Nanobody design against ribosome-binding factor A

Target, ribosome-binding factor A from Spirochaetales: MGNFRLQKVEHQITQIVSELILKGEIKDHRVNSMLSISAVEVSRDLAYARIHISAFLKDRELGEAVEGLNSAAGFIQRQLGKRMRTRNTPKLTFVRDDGISKGFEVTQKLKELNVQQQEPGEDDPSGSDSHT

Starting binder, a nanobody of 119 residues: QVQLVESGGGLVQAGGSLRLSCAASGITFSIYNMGWYRQAPGKERELVAGINIRGGSTYYADSVKGRFTISRDNAKNTVYLQMNSLKPEDTAVYYCAARRRYGGGGDYWGQGTQVTVSS

A model of the two together, with the target as the first chain:
């Protein structure tokens, strides 16, 4: 299975989950519209997705928000299935963004270059904000 | 490209007030959550306040609750930090940060503005 399919699924998940958070459709008081999705990683068999969450919140409040998202993971998964129009939607796990992901450690050590300030060409609110 | 420029810092007596501003350019400001951090000499950078894209949700560190107010003006691409009842412990370099509501690439940061509160 090619990376293009995974990237498309990751984009869709990012977009749909972000909309649910923004519109307040997740009924858990710990989940609020301060949350950002920093990355989505989908397994190659499309069975699982890990969603990295960050926010301008203190560690305790961020941890509680992640717990709230995980408590609602089944609801969110069902919403993904409806909006992606698919019978096979990944099981979701939400984690705090600790700056660590596959290859991220290497990327951070190499990042004194142009990536810090550059992104404006992809600063669109639609589906091009996948992690890479 | 992307710039966040803080202003409004300075020297103030304890009990006084300052208003920090952070003007953003090169981004679609209305899709970015905004935050203020500070770093005192010898200490780690700490989150002071945060505000969502529309201003409806805010966060404050316990040490500044009731004294500091974060706000934003999306028409001017600017986030503010009103700092009242300042204490010497508030002395730090204050940084503006922007985080897109979703997507990778990390945060954008300003260069910082010095706030010094004399006793």
């Amino acid at each position: 299975m090619g990376n293009f399919r995974l990237q498309k699924v990751e984009h869709q998940i990012t977009q749909i989950v972000s909309e649910l958070i923004l519109k307040g459709e997740i009924k858990d008081h710990r989940v609020n519209s301060m949350l950002s999705i920093s990355a989505v990683e989908v397994s190659r068999d499309l069975a699982y997705a890990r969603i990295h969450i960050s926010a301008f919140l203190k560690d305790r409040e961020l941890g509680e928000a992640v717990e709230g998202l995980n408590s609602a993971a089944g609801f969110i998964q069902r919403q993904l299935g409806k909006r992606m129009r698919t019978r096979n939607t990944p099981k979701l796990t939400f984690v705090r963004d600790d700056g660590i992901s596959k290859g991220f450690e290497v990327t951070q050590k190499l990042k004194e270059l142009n990536v810090q300030q550059q992104e404006p060409g992809e600063d669109d609110p639609s589906g091009s904000d996948s992690h890479t | 490209q992307v710039q966040l420029v803080e202003s409004g810092g300075g020297l103030v007596q304890a009990g006084g007030s300052l208003r920090l501003s952070c003007a953003a350019s090169g981004i679609t400001f209305s899709i970015y959550n905004m935050g203020w951090y500070r770093q005192a000499p010898g200490k780690e950078r700490e989150l002071v306040a945060g505000i969502n894209i529309r201003g409806g949700s805010t966060y404050y560190a316990d040490s500044v609750k009731g004294r500091f107010t974060i706000s934003r003006d999306n028409a001017k691409n600017t986030v503010y930090l009103q700092m009242n009842s300042l204490k010497p412990e508030d002395t730090a370099v204050y940084y503006c940060a922007a985080r897109r509501r979703y997507g990778g690439g990390g945060d954008y940061w300003g260069q910082g503005t010095q706030v010094t509160v004399s006793s």

The site comprised a target helix bearing T14, S18 and L22, a segment from S33 to I37 that ran into a strand, and the stretch from S54 to K58. All three binder CDR loops and part of the framework met this surface. Residues are numbered sequentially along each chain, with no antibody scheme applied.

The structures, and the effect of every change, were computed rather than measured. Each step was compared with the template, the best design up to that point, and changes were carried forward only where stated.

Step 1. G26D replaced a CDR1 glycine that had no lasting contact with the target. Its predicted effect on binding was neutral. D26 also stayed clear of the target, which probably left its charge with little to act on.

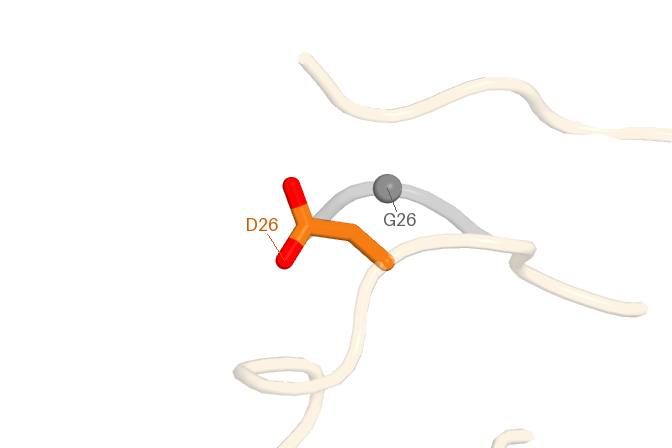
G26D, with the old binder laid onto the new pose and no target residue near enough to draw; close-ups show old side chains in gray, new ones in orange and target residues in blue. Each close-up shows one of several predicted models, with close polar atoms joined by dashes; the text counts only contacts that most of the models share.

Step 2. I51R altered a CDR2 residue that only grazed target M34. The variant was predicted to bind worse and was dropped. R51 came no more into contact, while binder N52 lost its packing against target M34. A long, charged side chain may have disturbed the support beneath CDR2.

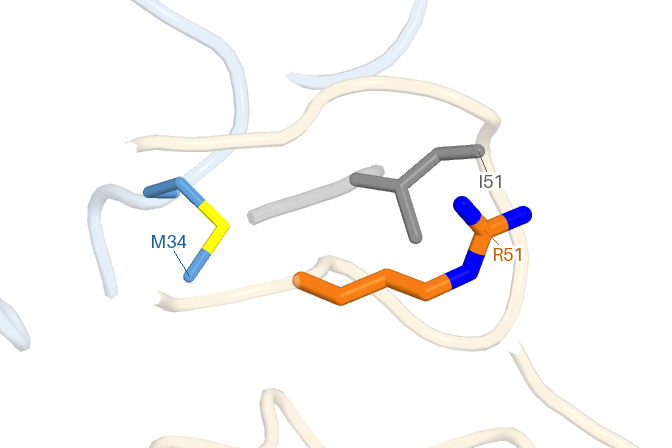
I51R beside target M34.

Step 3. G35I enlarged a CDR1 glycine lying just within reach of target F56. The change was predicted to hurt binding severely. No reliable bound arrangement emerged, but isoleucine plausibly took up space needed by the target's ring.

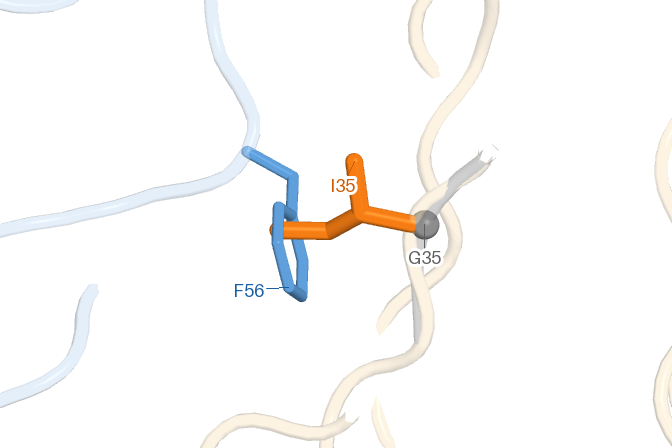
G35I laid onto the earlier pose, with target F56.

Step 4. N52L/I53Y/G103T spanned CDR2 and CDR3. Binder N52 had hydrogen-bonded to target S33 and rested against M34, binder I53 had brushed target L22, and binder G103 had paired backbones with target I37. The computed effect was strongly detrimental. The complex could not be modelled with confidence, so lost hydrogen bonds and added bulk both remained possible causes, and no single change could be blamed.

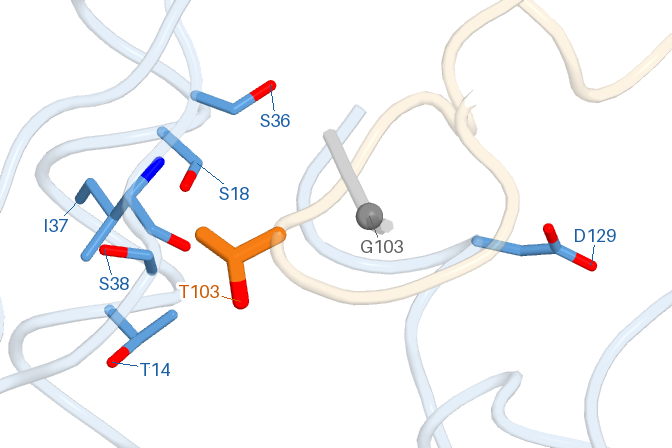
G103T among target T14, S18, S36, I37 and S38.

Step 5. G26K put a positive charge in place of the CDR1 glycine that lay off the interface. The variant showed no predicted gain or loss. K26 found no steady partner, and tolerance of either charge suggested a position exposed to solvent.

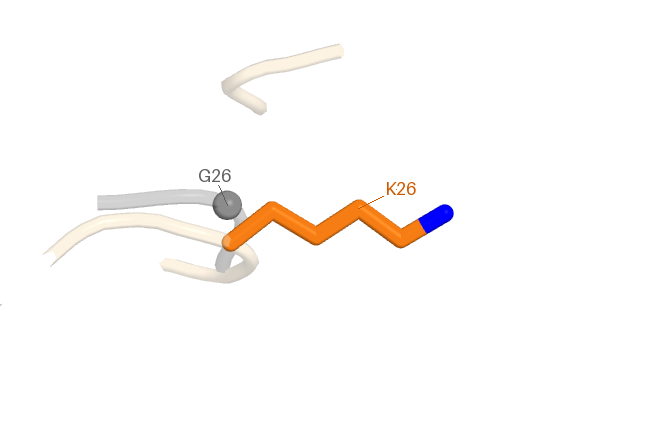
G26K, with the old binder laid onto the new pose and no target residue in range.

Step 6. I51V shortened the CDR2 isoleucine at the edge of target M34. The change was predicted to be neutral for binding. V51 kept the same marginal contact, and a branched hydrophobic residue probably preserved local packing in a way arginine had not.

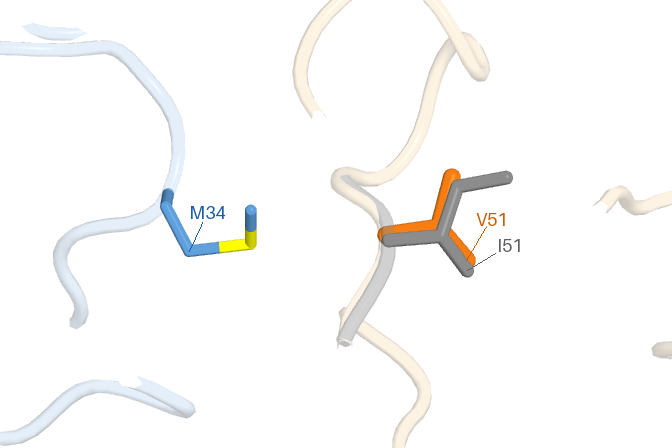
I51V beside target M34.

Step 7. R101M replaced a CDR3 arginine that hydrogen-bonded to target S18, lay against L22 and paired backbones with I37. The predicted effect was favorable, and the variant became the template. M101 gave up the bonds to target S18 but kept the other contacts, suggesting that this patch preferred a nonpolar side chain to a charged one.

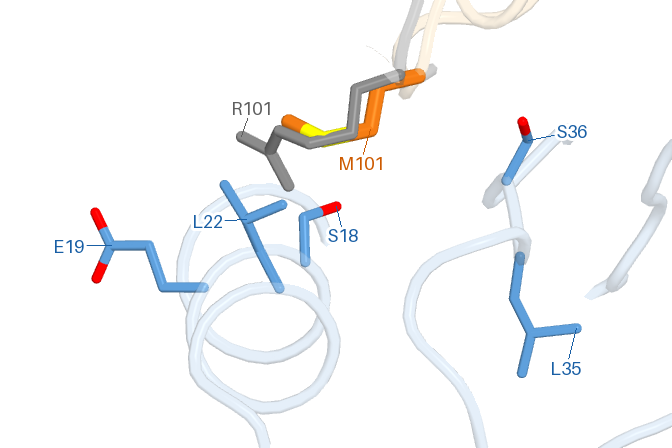
R101M with target S18, E19, L22, L35 and S36.

Step 8. S57E/R99L/M101F changed CDR2 and CDR3 together. Binder S57 had hydrogen-bonded to target S33 and touched M34. Binder R99 had lain against target S36, S54, F56 and I100, bonding to S54, while binder M101 had met target L22 and the I37 backbone. The variant was predicted to bind better and was kept as the template. E57 retained only the contact with target M34. L99 lost the hydrogen bond but kept the packing and added target A55. F101 lost the backbone pairing but spread across target S18, I21, L22 and L35. Better hydrophobic burial was a likely reason, although the three contributions were never separated.

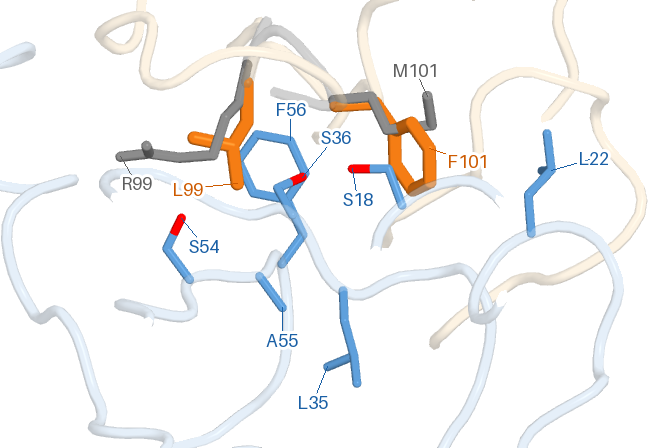
R99L/M101F with target S18, L22, L35, S36, S54, A55 and F56.

Step 9. Y32P removed a CDR1 tyrosine that hydrogen-bonded to target E119. In the model, the change hurt binding greatly. P32 made no stable contact, the binder shifted, and its N33 lost a hydrogen bond to target S36. Proline's constrained backbone may have distorted the loop.

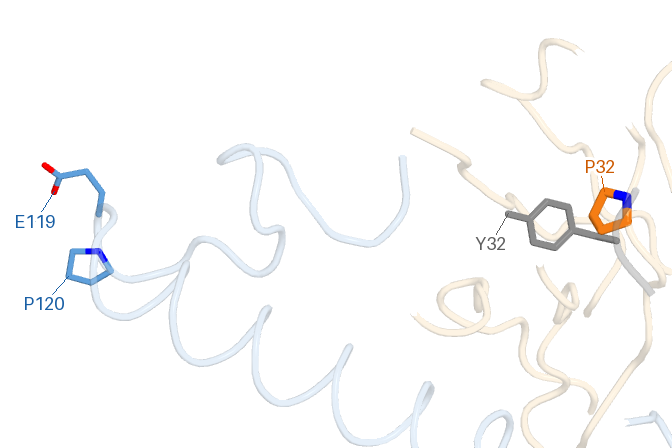
Y32P near target E119 and P120.

Step 10. N33D altered a CDR1 asparagine that hydrogen-bonded to target S36 and the M34 backbone and leaned on F56. The predicted effect was highly detrimental, leaving no trustworthy model of the complex. Aspartate has nearly the same shape, so burying a negative charge beside the target backbone was the likely cost.

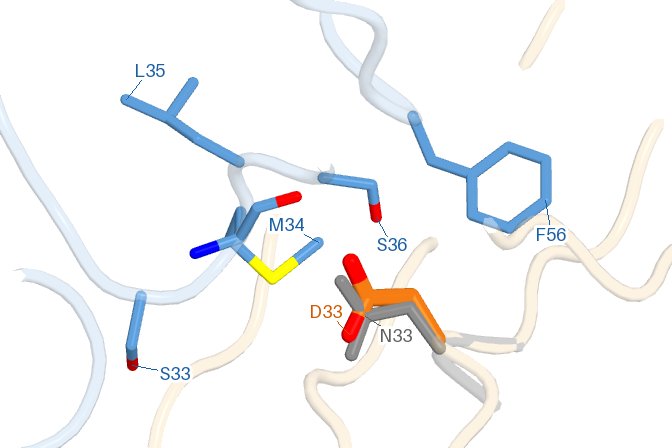
N33D laid onto the earlier pose, with target S33 to S36 and F56.

Step 11. A98M lengthened an alanine at the base of CDR3 that scarcely reached target F56. The variant was dropped, as it was expected to bind far worse. Its placement on the target was uncertain, though methionine may have crowded the foot of the loop.

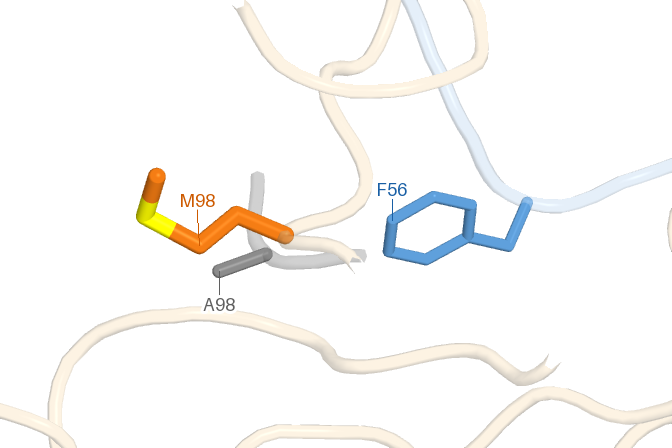
A98M laid onto the earlier pose, with target F56.

Step 12. G50R/Y102L/G104S combined a CDR2 change with two in CDR3. Binder G50 had skimmed target M34 and F56, binder Y102 had rested on target S18, and binder G104 had grazed target I37 and S38. Together the changes were predicted to hurt binding badly, and no dependable pose was found. Arginine in a glycine-sized space was a plausible cause, but it was not tested alone.

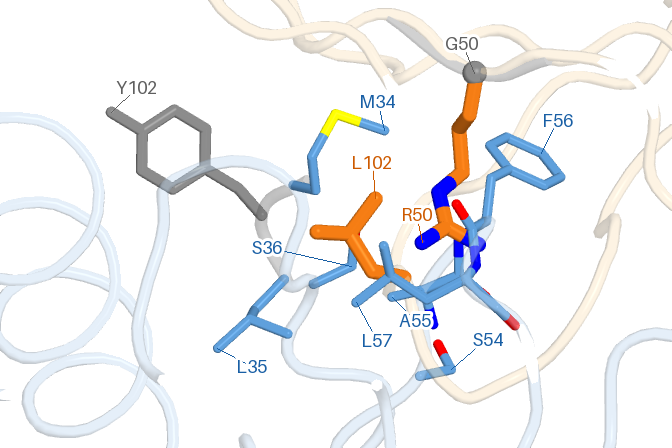
G50R/Y102L laid onto the earlier pose, with target M34 to S36 and S54 to L57.

Step 13. D107S replaced a CDR3 aspartate that touched target I100 and hydrogen-bonded to the backbone of target G103. The computed effect was favorable, and the change entered the template. S107 bonded to the backbone of target G99, and binder Y37 gained contact with target I100. A smaller, uncharged residue probably let this helix settle against the framework.

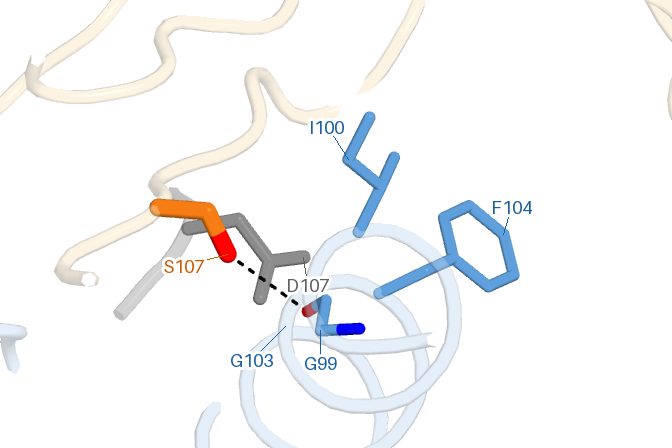
D107S with target G99, I100, G103 and F104.

Step 14. N33L exchanged the CDR1 asparagine that bonded to target M34 and S36 and touched F56. The variant neither gained nor lost predicted affinity. L33 packed against all three residues, so nonpolar contact apparently made up for the missing hydrogen bonds. The template kept N33.

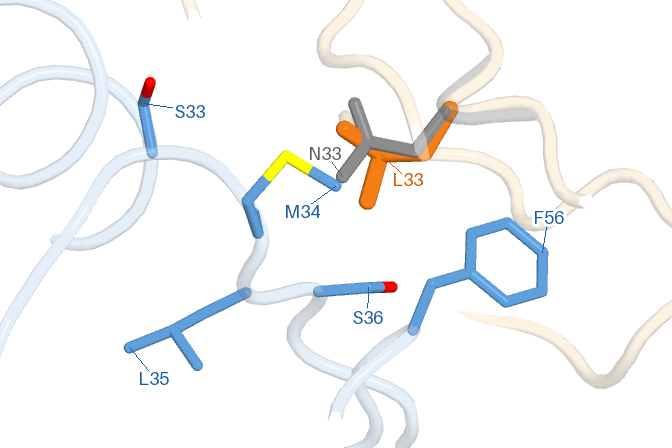
N33L with target S33 to S36 and F56.

Step 15. I53L reshaped a CDR2 side chain that by now rested against target L22. The change was predicted to help binding and joined the template. L53 met the same residue, while binder N52 regained contact with target M34 and binder Q1 bonded to target Q116. Moving the branch away from the backbone may have eased the loop's fit, though the contacts gave no clear explanation.

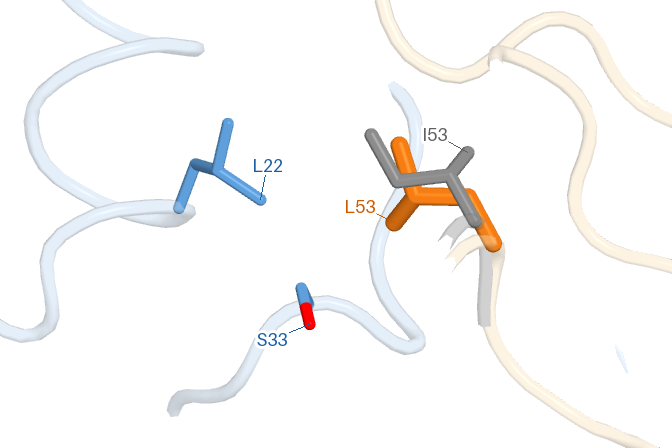
I53L with target L22 and S33.

Step 16. R100G removed a CDR3 side chain that formed a salt bridge with target E119, bonded to the P120 backbone and touched D124. The modelled effect was neutral, and R100 stayed. G100 only brushed target S36 and I37, while binder G103 paired backbones with target I37. That pairing may have compensated, or contacts with the target's tail may have been worth little.

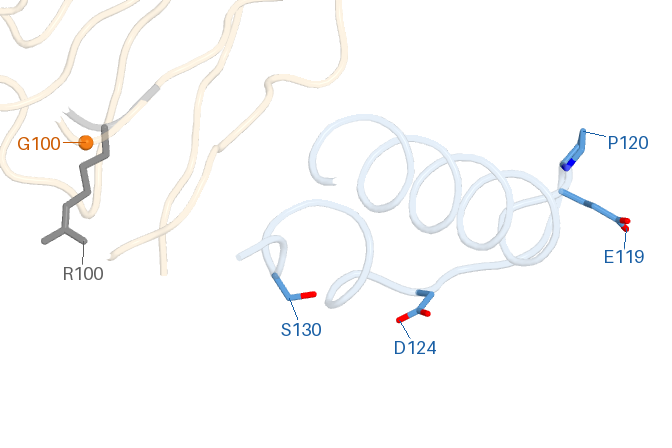
R100G with target E119, P120, D124 and S130.

Step 17. Y102D replaced a CDR3 tyrosine that lay against target S18, E19 and G127 and hydrogen-bonded to E19. The variant was predicted to bind about as well as the template. D102 made only glancing contacts, but binder F101 and G103 gained backbone bonds to target I37, possibly offsetting the loss of the ring.

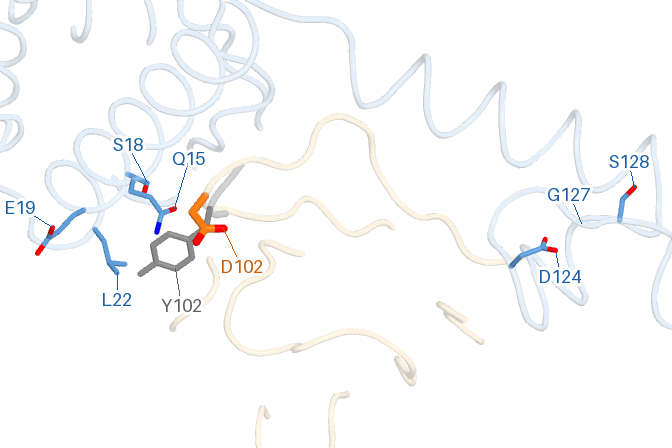
Y102D with target Q15, S18, E19, L22 and G127.

Step 18. N33V altered the CDR1 asparagine, which now bonded to target S36 and the S33 and M34 backbones and still touched F56. The change was predicted to hurt binding. V33 kept only the contact with target F56, and binder CDR2 lost packing against target M34 and L22. Valine was probably too short to replace the hydrogen bonds with packing as leucine had.

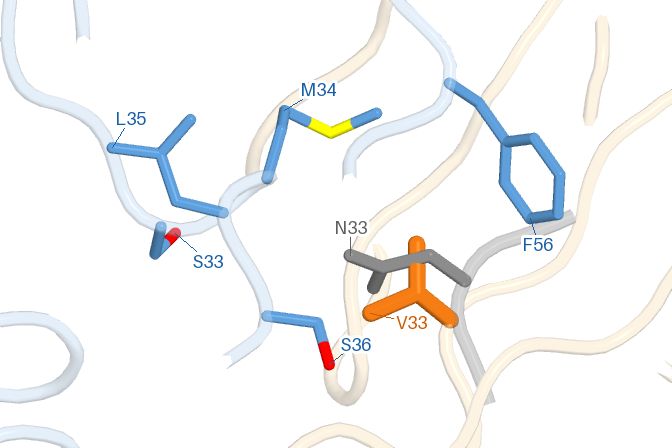
N33V with target S33 to S36 and F56.

The best design was the template from step 15, carrying I53L/S57E/R99L/R101F/D107S. Its interface was modelled with confidence, and it was predicted to bind far better than the starting nanobody.

Final sequence: QVQLVESGGGLVQAGGSLRLSCAASGITFSIYNMGWYRQAPGKERELVAGINLRGGETYYADSVKGRFTISRDNAKNTVYLQMNSLKPEDTAVYYCAALRFYGGGGSYWGQGTQVTVSS

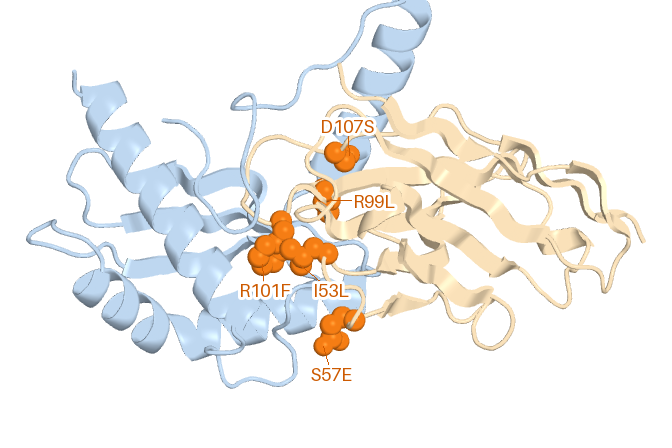
The final complex, with the target in pale blue, the binder in pale orange and side chains that differ from the start as orange spheres.

The predictions favored a binder that covered the target's hydrophobic patches with uncharged side chains. Binder Y37, L47, A97 and L99 surrounded target F56, and framework residues including Y95 and W109 met the target helix bearing I100 and F104. Target L22 was best served by a large nonpolar residue at binder position 101 and leucine at 53, while position 107 did better with a small, neutral serine than with aspartate. Binder position 33 needed either asparagine's hydrogen bonds or leucine's reach. Positions 26, 100 and 102 were more forgiving, even though the last two made visible contacts.

The predictions disfavored aspartate or valine at binder position 33, proline at 32 and arginine at 51. They also argued against bulk at 35 and 98, where small residues that hardly touched the target probably left the room this interface needed.